The target is the Gnk2-homologous domain of cysteine-rich receptor-like protein kinase 25 from Arabidopsis thaliana.

Target sequence: IRPGVFLTNKQNITENQVSRFNESLPALLIDVAVKAALSSRKFATEKANFTVFQTIYSLVQCTPDLTNQDCESCLRQVINYLPRCCDRSVGGRVIAPSCSFRYELYPF

Starting antibody Fv: VH: EVQLVESGAEVKKPGSSVKVSCKASGYDFTDYGIHWVRQAPGQGLEWMGGIDPEDGTTYYAQKFQGRVTITADESTSTAYMELSSLRSEDTAVYYCARGLSRRYLIFGVWGQGTTVTVSS VL: QSALTQPASVSGSLGQSVTISCTGTSSDVGGFQIFSWYQQHPGKAPNLMIYETFPRSGVSNRFSGSKSGNTASLTISGLQAEDEADYYCSSSRRFTRMVFGGGTKLTVL

Modelled complex:
Amino acid sequence: IRPGVFLTNKQNITENQVSRFNESLPALLIDVAVKAALSSRKFATEKANFTVFQTIYSLVQCTPDLTNQDCESCLRQVINYLPRCCDRSVGGRVIAPSCSFRYELYPF
Amino acid sequence: EVQLVESGAEVKKPGSSVKVSCKASGYDFTDYGIHWVRQAPGQGLEWMGGIDPEDGTTYYAQKFQGRVTITADESTSTAYMELSSLRSEDTAVYYCARGLSRRYLIFGVWGQGTTVTVSS
Amino acid sequence: QSALTQPASVSGSLGQSVTISCTGTSSDVGGFQIFSWYQQHPGKAPNLMIYETFPRSGVSNRFSGSKSGNTASLTISGLQAEDEADYYCSSSRRFTRMVFGGGTKLTVL
């Protein structure tokens, strides 16, 4: 699967937090992807505490015609684009024909 | 720093029970599940079950269903695993572990392990 | 739930690369399975190295994970003496269950 659109925030995570962010963000996105795949709406949000002052907010969705398995597969493939699309960025969106994810450090 | 500290080693007789504690610190206890993994001498890792401390929902591996009880006390940030009707093959190191996320069993933090020896 | 299959042992020389495989079955889990890799030195608790293809924070970039179909692979490049350990893969889904592979003993020659 190839994403059609990458959108990233120009602001980056501070250097001393990058390692921690690179652990927390994929874990959150994998968690919410399965939540969405099991949902009848094929849509889910979730958040994770990142630091005492910062929370990562996420949203994922699939087109409603996808099976549970196809939705989860699509979302996992787009999540694997994190190093290419969104390295260190405080926010990002990856949009593919059948699924998408978004994350930010603020509620949306 | 996120830490899990387990209770001390136990020596038990067959037919008795053991209860191991796992005290968590350095994070909000209800944000992550606590799970139990054991390892018999010279053997591999074996998941026993876990608990979501937010609502108390428990999950047990089929092998241990009926013998294991996992609980959590939010006020003390402590999880417990109780294994009943002990047999010699239950001799093992018992680890508690915390996930990297609320729902998934990806264990980023481990206790130091509690040795339980079952002998007559 | 079906077992995860790992080789019992692998070996490699200092400075070389090794790959440890872990294979489940598609009929057991569909697409919901999360693979992870743990390193365990004797007498120590397991240590998470890789989940899916993502390295754990603080883990050397000599360790990398990949996944193809029902097989996950852990690759260790530039082998060092301290890499000699047992390595376990695991497969998990939220709210249901987790399974570990039988473990692979890595010997560094």

Every structure and binding outcome here was predicted by computer, and none was measured.

## Mutant 1: L:Glu52Asp + L:Ser57Asp

With L:Glu52Asp + L:Ser57Asp, the modelled complex seemed about as tightly bound as the starting design, which remained the current lead. (H: and L: mark the heavy and light chains, target residues have no prefix, and each chain is numbered sequentially.)

Both positions lay in CDR-L2. The shorter L:Asp52 lost the salt bridge to Arg76 and only grazed Asn80, while L:Asp57 kept hold of Ser19 but let go of Glu23. The pose shifted, and new CDR-H3 hydrogen bonds to Ala27 and Asp31 may have offset the losses.

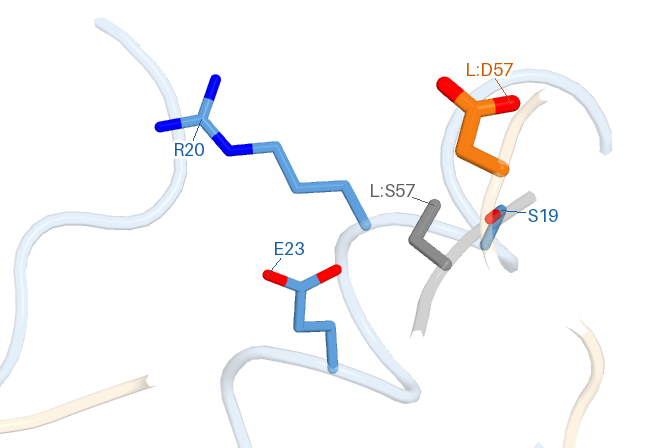
L:Ser57Asp beside target Ser19, Arg20 and Glu23, with the old side chain gray, the new one orange and the target's residues blue. Throughout, dashed lines are the polar contacts of just the one model drawn; only those that persist from model to model count as bonds in the text.

## Mutant 2: L:Gly31Asn + L:Phe32Arg

Swapping in L:Gly31Asn + L:Phe32Arg probably made a weaker binder, according to the prediction, and the pair was dropped.

In CDR-L1, L:Asn31 formed hydrogen bonds to Ser73 and Arg76, where glycine had hardly reached the target. However, L:Arg32 settled against Gln69, giving up the phenylalanine's contact with Glu72, and L:Tyr51 came off Pro26. The lost aromatic packing may have outweighed the new polar contacts.

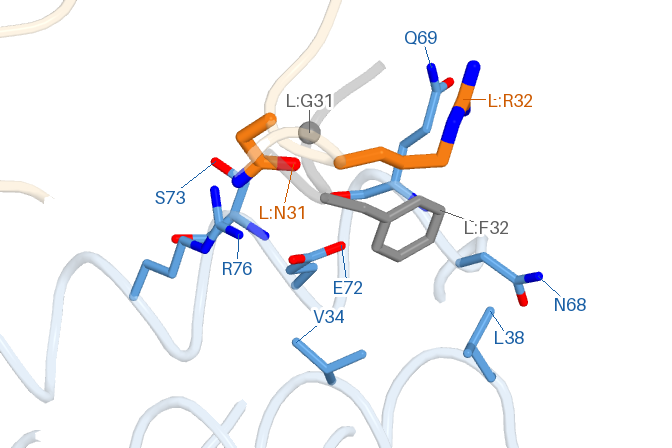
L:Gly31Asn + L:Phe32Arg near target Gln69, Glu72, Ser73 and Arg76.

## Mutant 3: H:Tyr104Lys

H:Tyr104Lys within CDR-H3 had a roughly neutral influence on predicted binding and was not kept.

The tyrosine had rested on Val34, whereas the lysine lay against Ala27 and formed a salt bridge with Asp31. As the pose shifted, H:Arg103 lost its own bridge to that aspartate, so the binder appeared to have traded one charge pair for another.

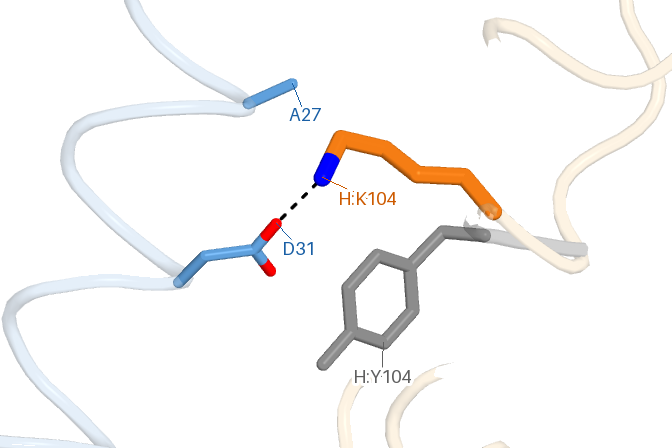
H:Tyr104Lys with target Ala27 and Asp31, the old binder overlaid on the new pose.

## Mutant 4: H:Leu100Phe + L:Phe32Tyr

Following H:Leu100Phe + L:Phe32Tyr, the complex was predicted to be about equally stable, leaving the current lead unchanged.

H:Phe100 leaned on Glu23 as the leucine had, so the larger side chain found no new partner. L:Tyr32 left Glu72 for Arg76 and Asn80 in a shifted pose. H:Arg103 exchanged its salt bridge to Asp31 for a backbone hydrogen bond. Contacts were rearranged without an evident net gain.

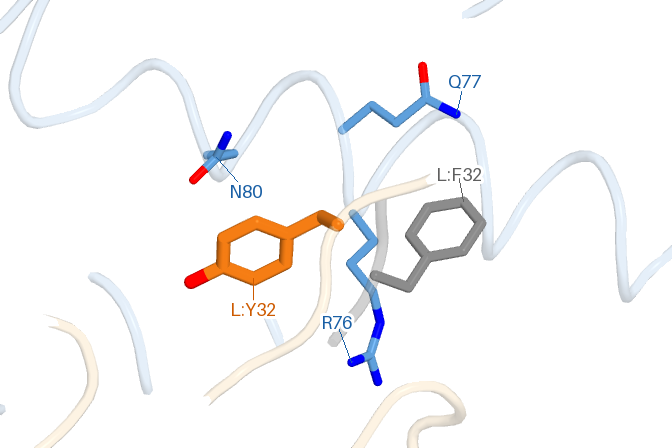
L:Phe32Tyr with target Arg76, Gln77 and Asn80, the old binder overlaid on the new pose.

## Mutant 5: L:Phe32Lys + L:Arg94His

When L:Phe32Lys + L:Arg94His was introduced, the modelled complex was probably weaker, and the starting design stayed in place.

L:Lys32 traded the ring's contact with Glu72 for a salt bridge to Asp70. In CDR-L3, L:His94 kept the arginine's contact with Val34 and added a hydrogen bond to Glu72. Elsewhere, hydrogen bonds from H:Asp31 to target Asn49 and from L:Gln33 to Arg76 disappeared. Surface salt bridges compete with water, so this one may have been poor compensation for an aromatic ring.

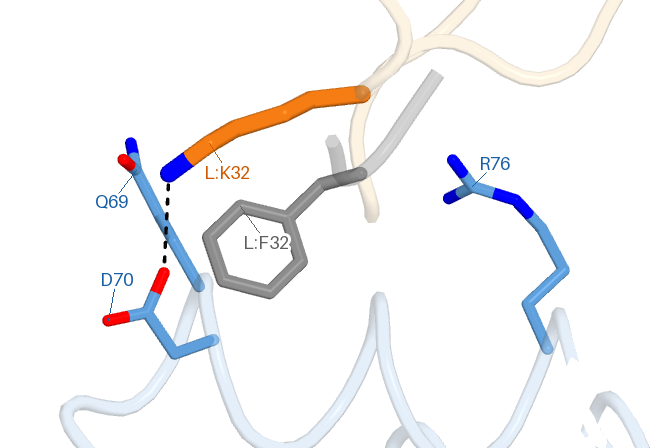
L:Phe32Lys with target Gln69, Asp70 and Arg76, the old binder overlaid on the new pose.

## Mutant 6: H:Tyr104Val + L:Arg93Ser

With H:Tyr104Val + L:Arg93Ser, the predicted complex seemed far more tightly bound, and this mutant became the current lead.

Where tyrosine had pressed against Val34, the small H:Val104 only brushed Ile30, Asp31 and Val34. Neither L:Arg93 nor L:Ser93 touched the target consistently. The new contacts arose elsewhere: H:Arg103 gained a backbone hydrogen bond to Asp31 and packing against Lys35, and L:Tyr51 bonded to the backbone of Ala27. Removing bulk may have let the loops settle against this helix, although neither substitution was tested alone.

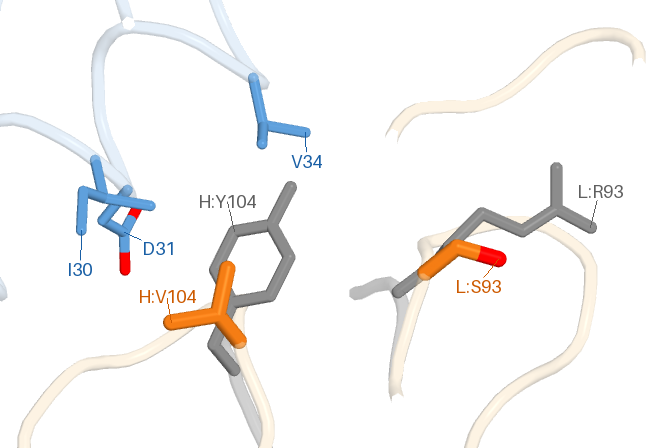
H:Tyr104Val + L:Arg93Ser with target Ile30, Asp31 and Val34.

## Mutant 7: H:Thr57Asp

Swapping in H:Thr57Asp gave a stronger predicted binder, which took over as the current lead.

This CDR-H2 position had no lasting contact with the target as either threonine or aspartate, and the only change noted elsewhere was a lost salt bridge between H:Arg102 and Glu46. The contacts did not explain the improvement.

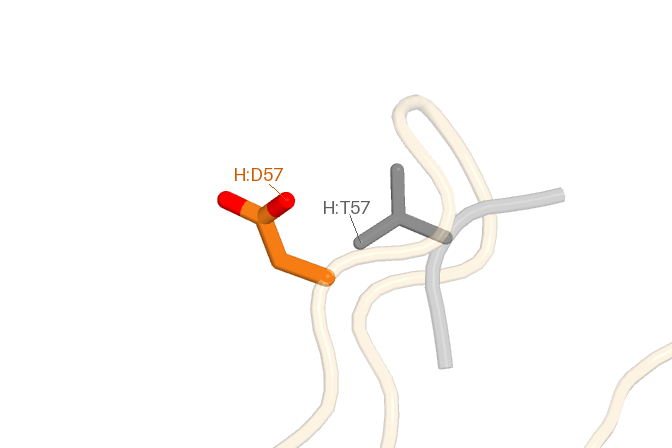
H:Thr57Asp, with no target residue near enough to be shown.

## Mutant 8: L:Phe54Val + L:Arg94Thr

L:Phe54Val + L:Arg94Thr within the light-chain loops disfavored binding in the prediction and was set aside.

L:Phe54 had spanned Pro26 and Pro83, but valine reached only Pro26. L:Thr94 stayed against Leu38 while reducing the arginine's salt bridge with Glu72 to a hydrogen bond. CDR-L1 also lost backbone hydrogen bonds to Arg76. Aromatic rings stack well on prolines, so losing the ring was a plausible cost, though not an isolated one.

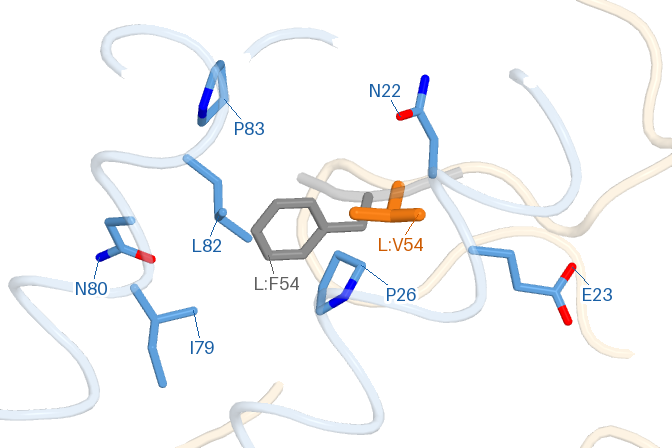
L:Phe54Val among target residues including Pro26, Ile79, Leu82 and Pro83.

## Mutant 9: L:Thr53Val + L:Thr96Arg

Following L:Thr53Val + L:Thr96Arg, the computed complex was about as stable as the current lead, and neither substitution was retained.

Neither threonine had engaged the target steadily. L:Val53 now rested against Asn80, while L:Arg96 stayed out of contact. A new hydrogen bond from L:Glu52 to Asn80 came with the loss of L:Phe32's packing against Glu72, and such gains and losses apparently cancelled.

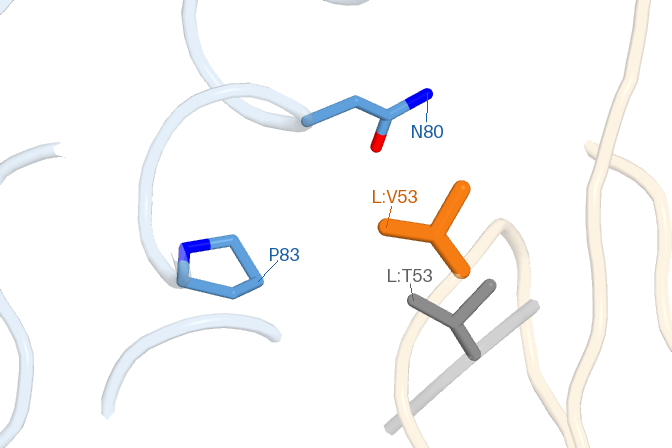
L:Thr53Val beside target Asn80 and Pro83.

## Mutant 10: L:Thr53Val + L:Phe95Asp

When L:Thr53Val + L:Phe95Asp was introduced, the predicted complex was far weaker, and the mutant was discarded.

L:Val53 again met Asn80. Since it had been tolerated in the previous mutant, suspicion fell on L:Phe95Asp in CDR-L3, even though neither the ring nor the aspartate made a steady target contact. H:Leu100 came away from Glu23 and Ala27, and H:Arg103 lost its backbone bond to Asp31. Replacing a hydrophobic ring with a charge may have disturbed the loops indirectly.

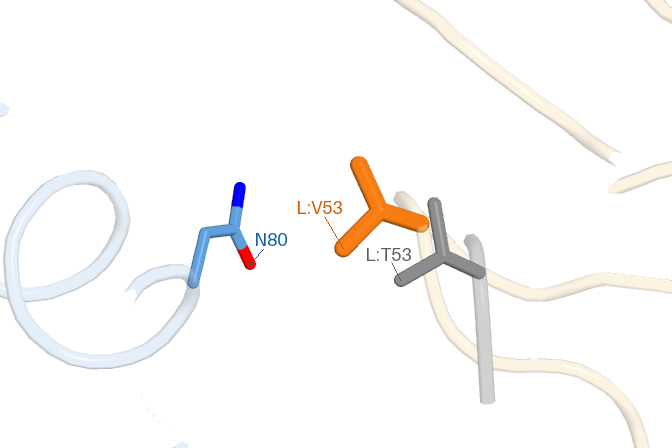
L:Thr53Val next to target Asn80.

## Mutant 11: H:Asp28Thr + L:Thr53Val

With H:Asp28Thr + L:Thr53Val, the modelled complex seemed about as tightly bound as the current lead, which was kept.

Position H:28 in CDR-H1 had no stable target contact before or after. L:Val53 once more picked up Asn80, and L:Ile34 and L:Glu52 gained packing against Arg76, to no clear benefit. This strengthened the inference that L:Phe95Asp had caused the previous mutant's decline.

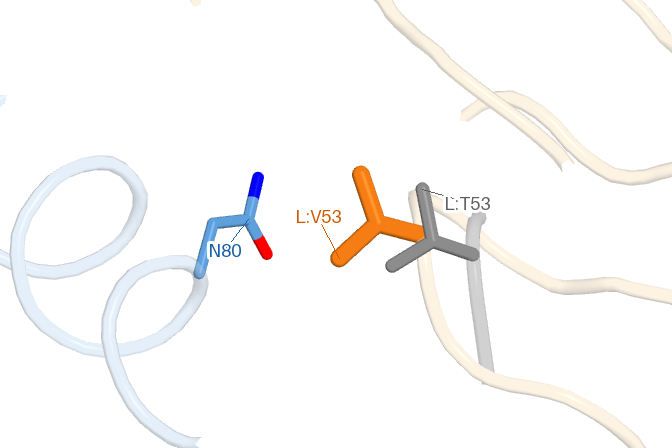
L:Thr53Val and the neighboring target Asn80.

## Mutant 12: L:Val29Tyr + L:Ser57His

Swapping in L:Val29Tyr + L:Ser57His left the antibody predicted to bind much like the current lead, so the pair went no further.

L:Val29 had only skimmed Gln69, and tyrosine found no steady partner. L:His57 preserved the serine's contacts with Glu23 and added hydrogen bonds and packing with Ser19 and Arg20. These polar contacts may have been worth little more than the interactions with water that they replaced.

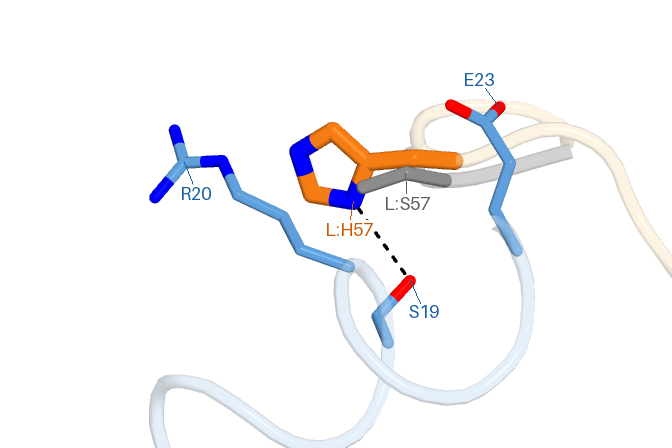
L:Ser57His beside target Ser19, Arg20 and Glu23.

## Mutant 13: L:Ser57Pro + L:Arg94Asn

L:Ser57Pro + L:Arg94Asn within the light-chain loops slightly favored predicted binding, making this mutant the current lead.

Proline lacks a backbone NH, and L:Pro57 gave up the serine's backbone hydrogen bond to Glu23 while nestling against Ser19 and Glu23. L:Asn94 lost the salt bridge to Glu72 and only grazed Val34 and Leu38. In the shifted pose, L:Phe32 reached Ala33, L:Phe95 lay along the helix around Val34, and H:Asp31 regained its hydrogen bond to target Asn49. The small gain may have come from this repositioning, which could not be assigned to either substitution alone.

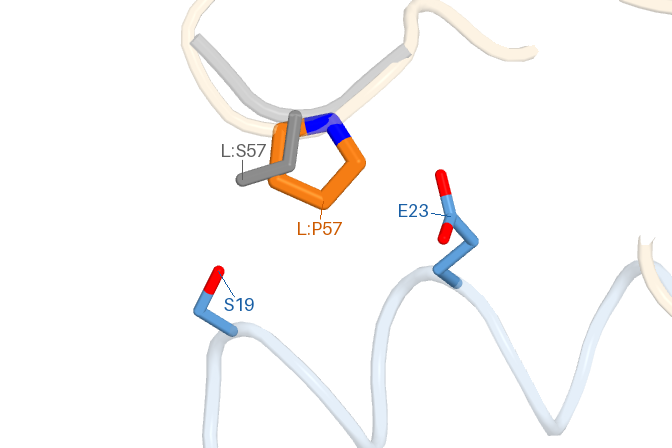
L:Ser57Pro with target Ser19 and Glu23, the old binder overlaid on the new pose.

## Mutant 14: L:Phe32Trp + L:Gln33Trp

Following L:Phe32Trp + L:Gln33Trp, the complex was predicted to be far less stable, and both substitutions were rejected.

L:Phe32 had been tucked among Ala33, Val34, Glu72, Leu75 and Arg76. Tryptophan lay instead on the more polar Gln69, Glu72 and Ser73. L:Trp33 kept the glutamine's backbone hydrogen bond to Arg76 but lost the one to Glu72. The pose shifted, suggesting that the paired tryptophans were too bulky for the earlier fit.

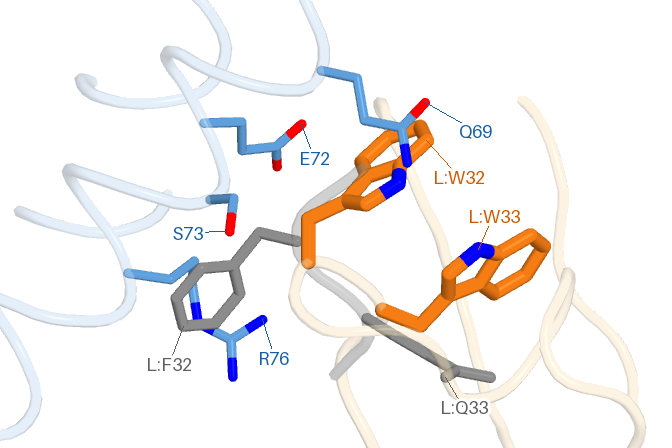
L:Phe32Trp + L:Gln33Trp with target Gln69, Glu72, Ser73 and Arg76, the old binder overlaid on the new pose.

## Mutant 15: L:Phe54Val + L:Phe95Glu

When L:Phe54Val + L:Phe95Glu was introduced, the computed complex was far weaker, and the current lead stood.

L:Phe54 had covered a hydrophobic patch of Pro26, Ile30, Ile79, Leu82 and Pro83, while L:Phe95 had lain across Asp31, Val34, Lys35 and Leu38. The mutant could not be placed reliably on the target, so its contacts were unknown. Removing both rings likely sacrificed much of the nonpolar packing.

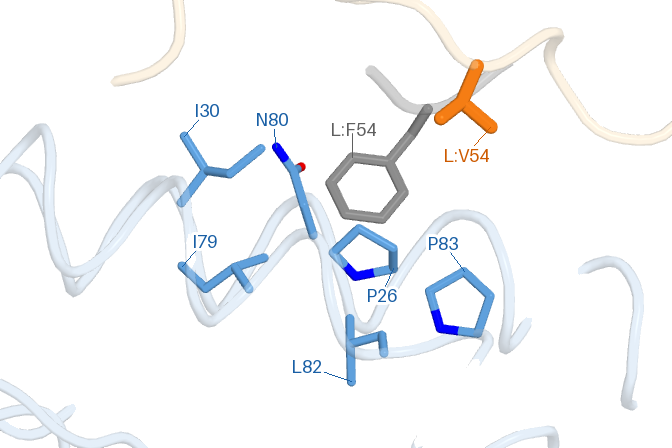
L:Phe54Val with target Pro26, Ile30, Ile79, Asn80, Leu82 and Pro83.

## The final design

The best design overall was mutant 13, predicted to bind far better than the start. It carried H:Thr57Asp + H:Tyr104Val + L:Ser57Pro + L:Arg93Ser + L:Arg94Asn.

Final sequence: VH: EVQLVESGAEVKKPGSSVKVSCKASGYDFTDYGIHWVRQAPGQGLEWMGGIDPEDGDTYYAQKFQGRVTITADESTSTAYMELSSLRSEDTAVYYCARGLSRRVLIFGVWGQGTTVTVSS VL: QSALTQPASVSGSLGQSVTISCTGTSSDVGGFQIFSWYQQHPGKAPNLMIYETFPRPGVSNRFSGSKSGNTASLTISGLQAEDEADYYCSSSSNFTRMVFGGGTKLTVL

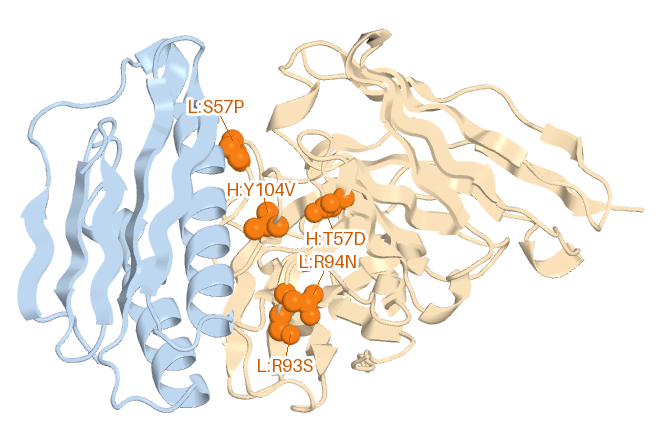
The whole final complex, with the target pale blue, the binder pale orange and the side chains that differ from the start as orange spheres.

## What this target wants from a binder

The predictions favored phenylalanines against the target's helices: L:Phe32 between Val34 and Leu75, L:Phe54 on the patch spanning Pro26 and Pro83, and L:Phe95 near Val34 and Leu38. L:Ile34 and L:Tyr51 helped cover Ile30. Charged partners surrounded this core, with H:Arg103 pairing with Asp31 and Glu46, L:Glu52 with Arg76, and L:Arg56 with Glu23.

Smaller residues at H:104 and L:93, introduced together, gave the largest predicted gain. Aspartate at H:57 helped without an evident contact, and L:Pro57 with L:Asn94 added a little.

The predictions argued against mutants with an acidic residue at L:95, valine at L:54 or tryptophans at both L:32 and L:33, and probably against a positive charge at L:32, though all of these came from paired substitutions. Extra contacts at Ser19, Arg20 or Asn80 did not reliably help. Overall, the models favored keeping the phenylalanines and trimming selected bulky side chains in CDR-H3 and CDR-L3.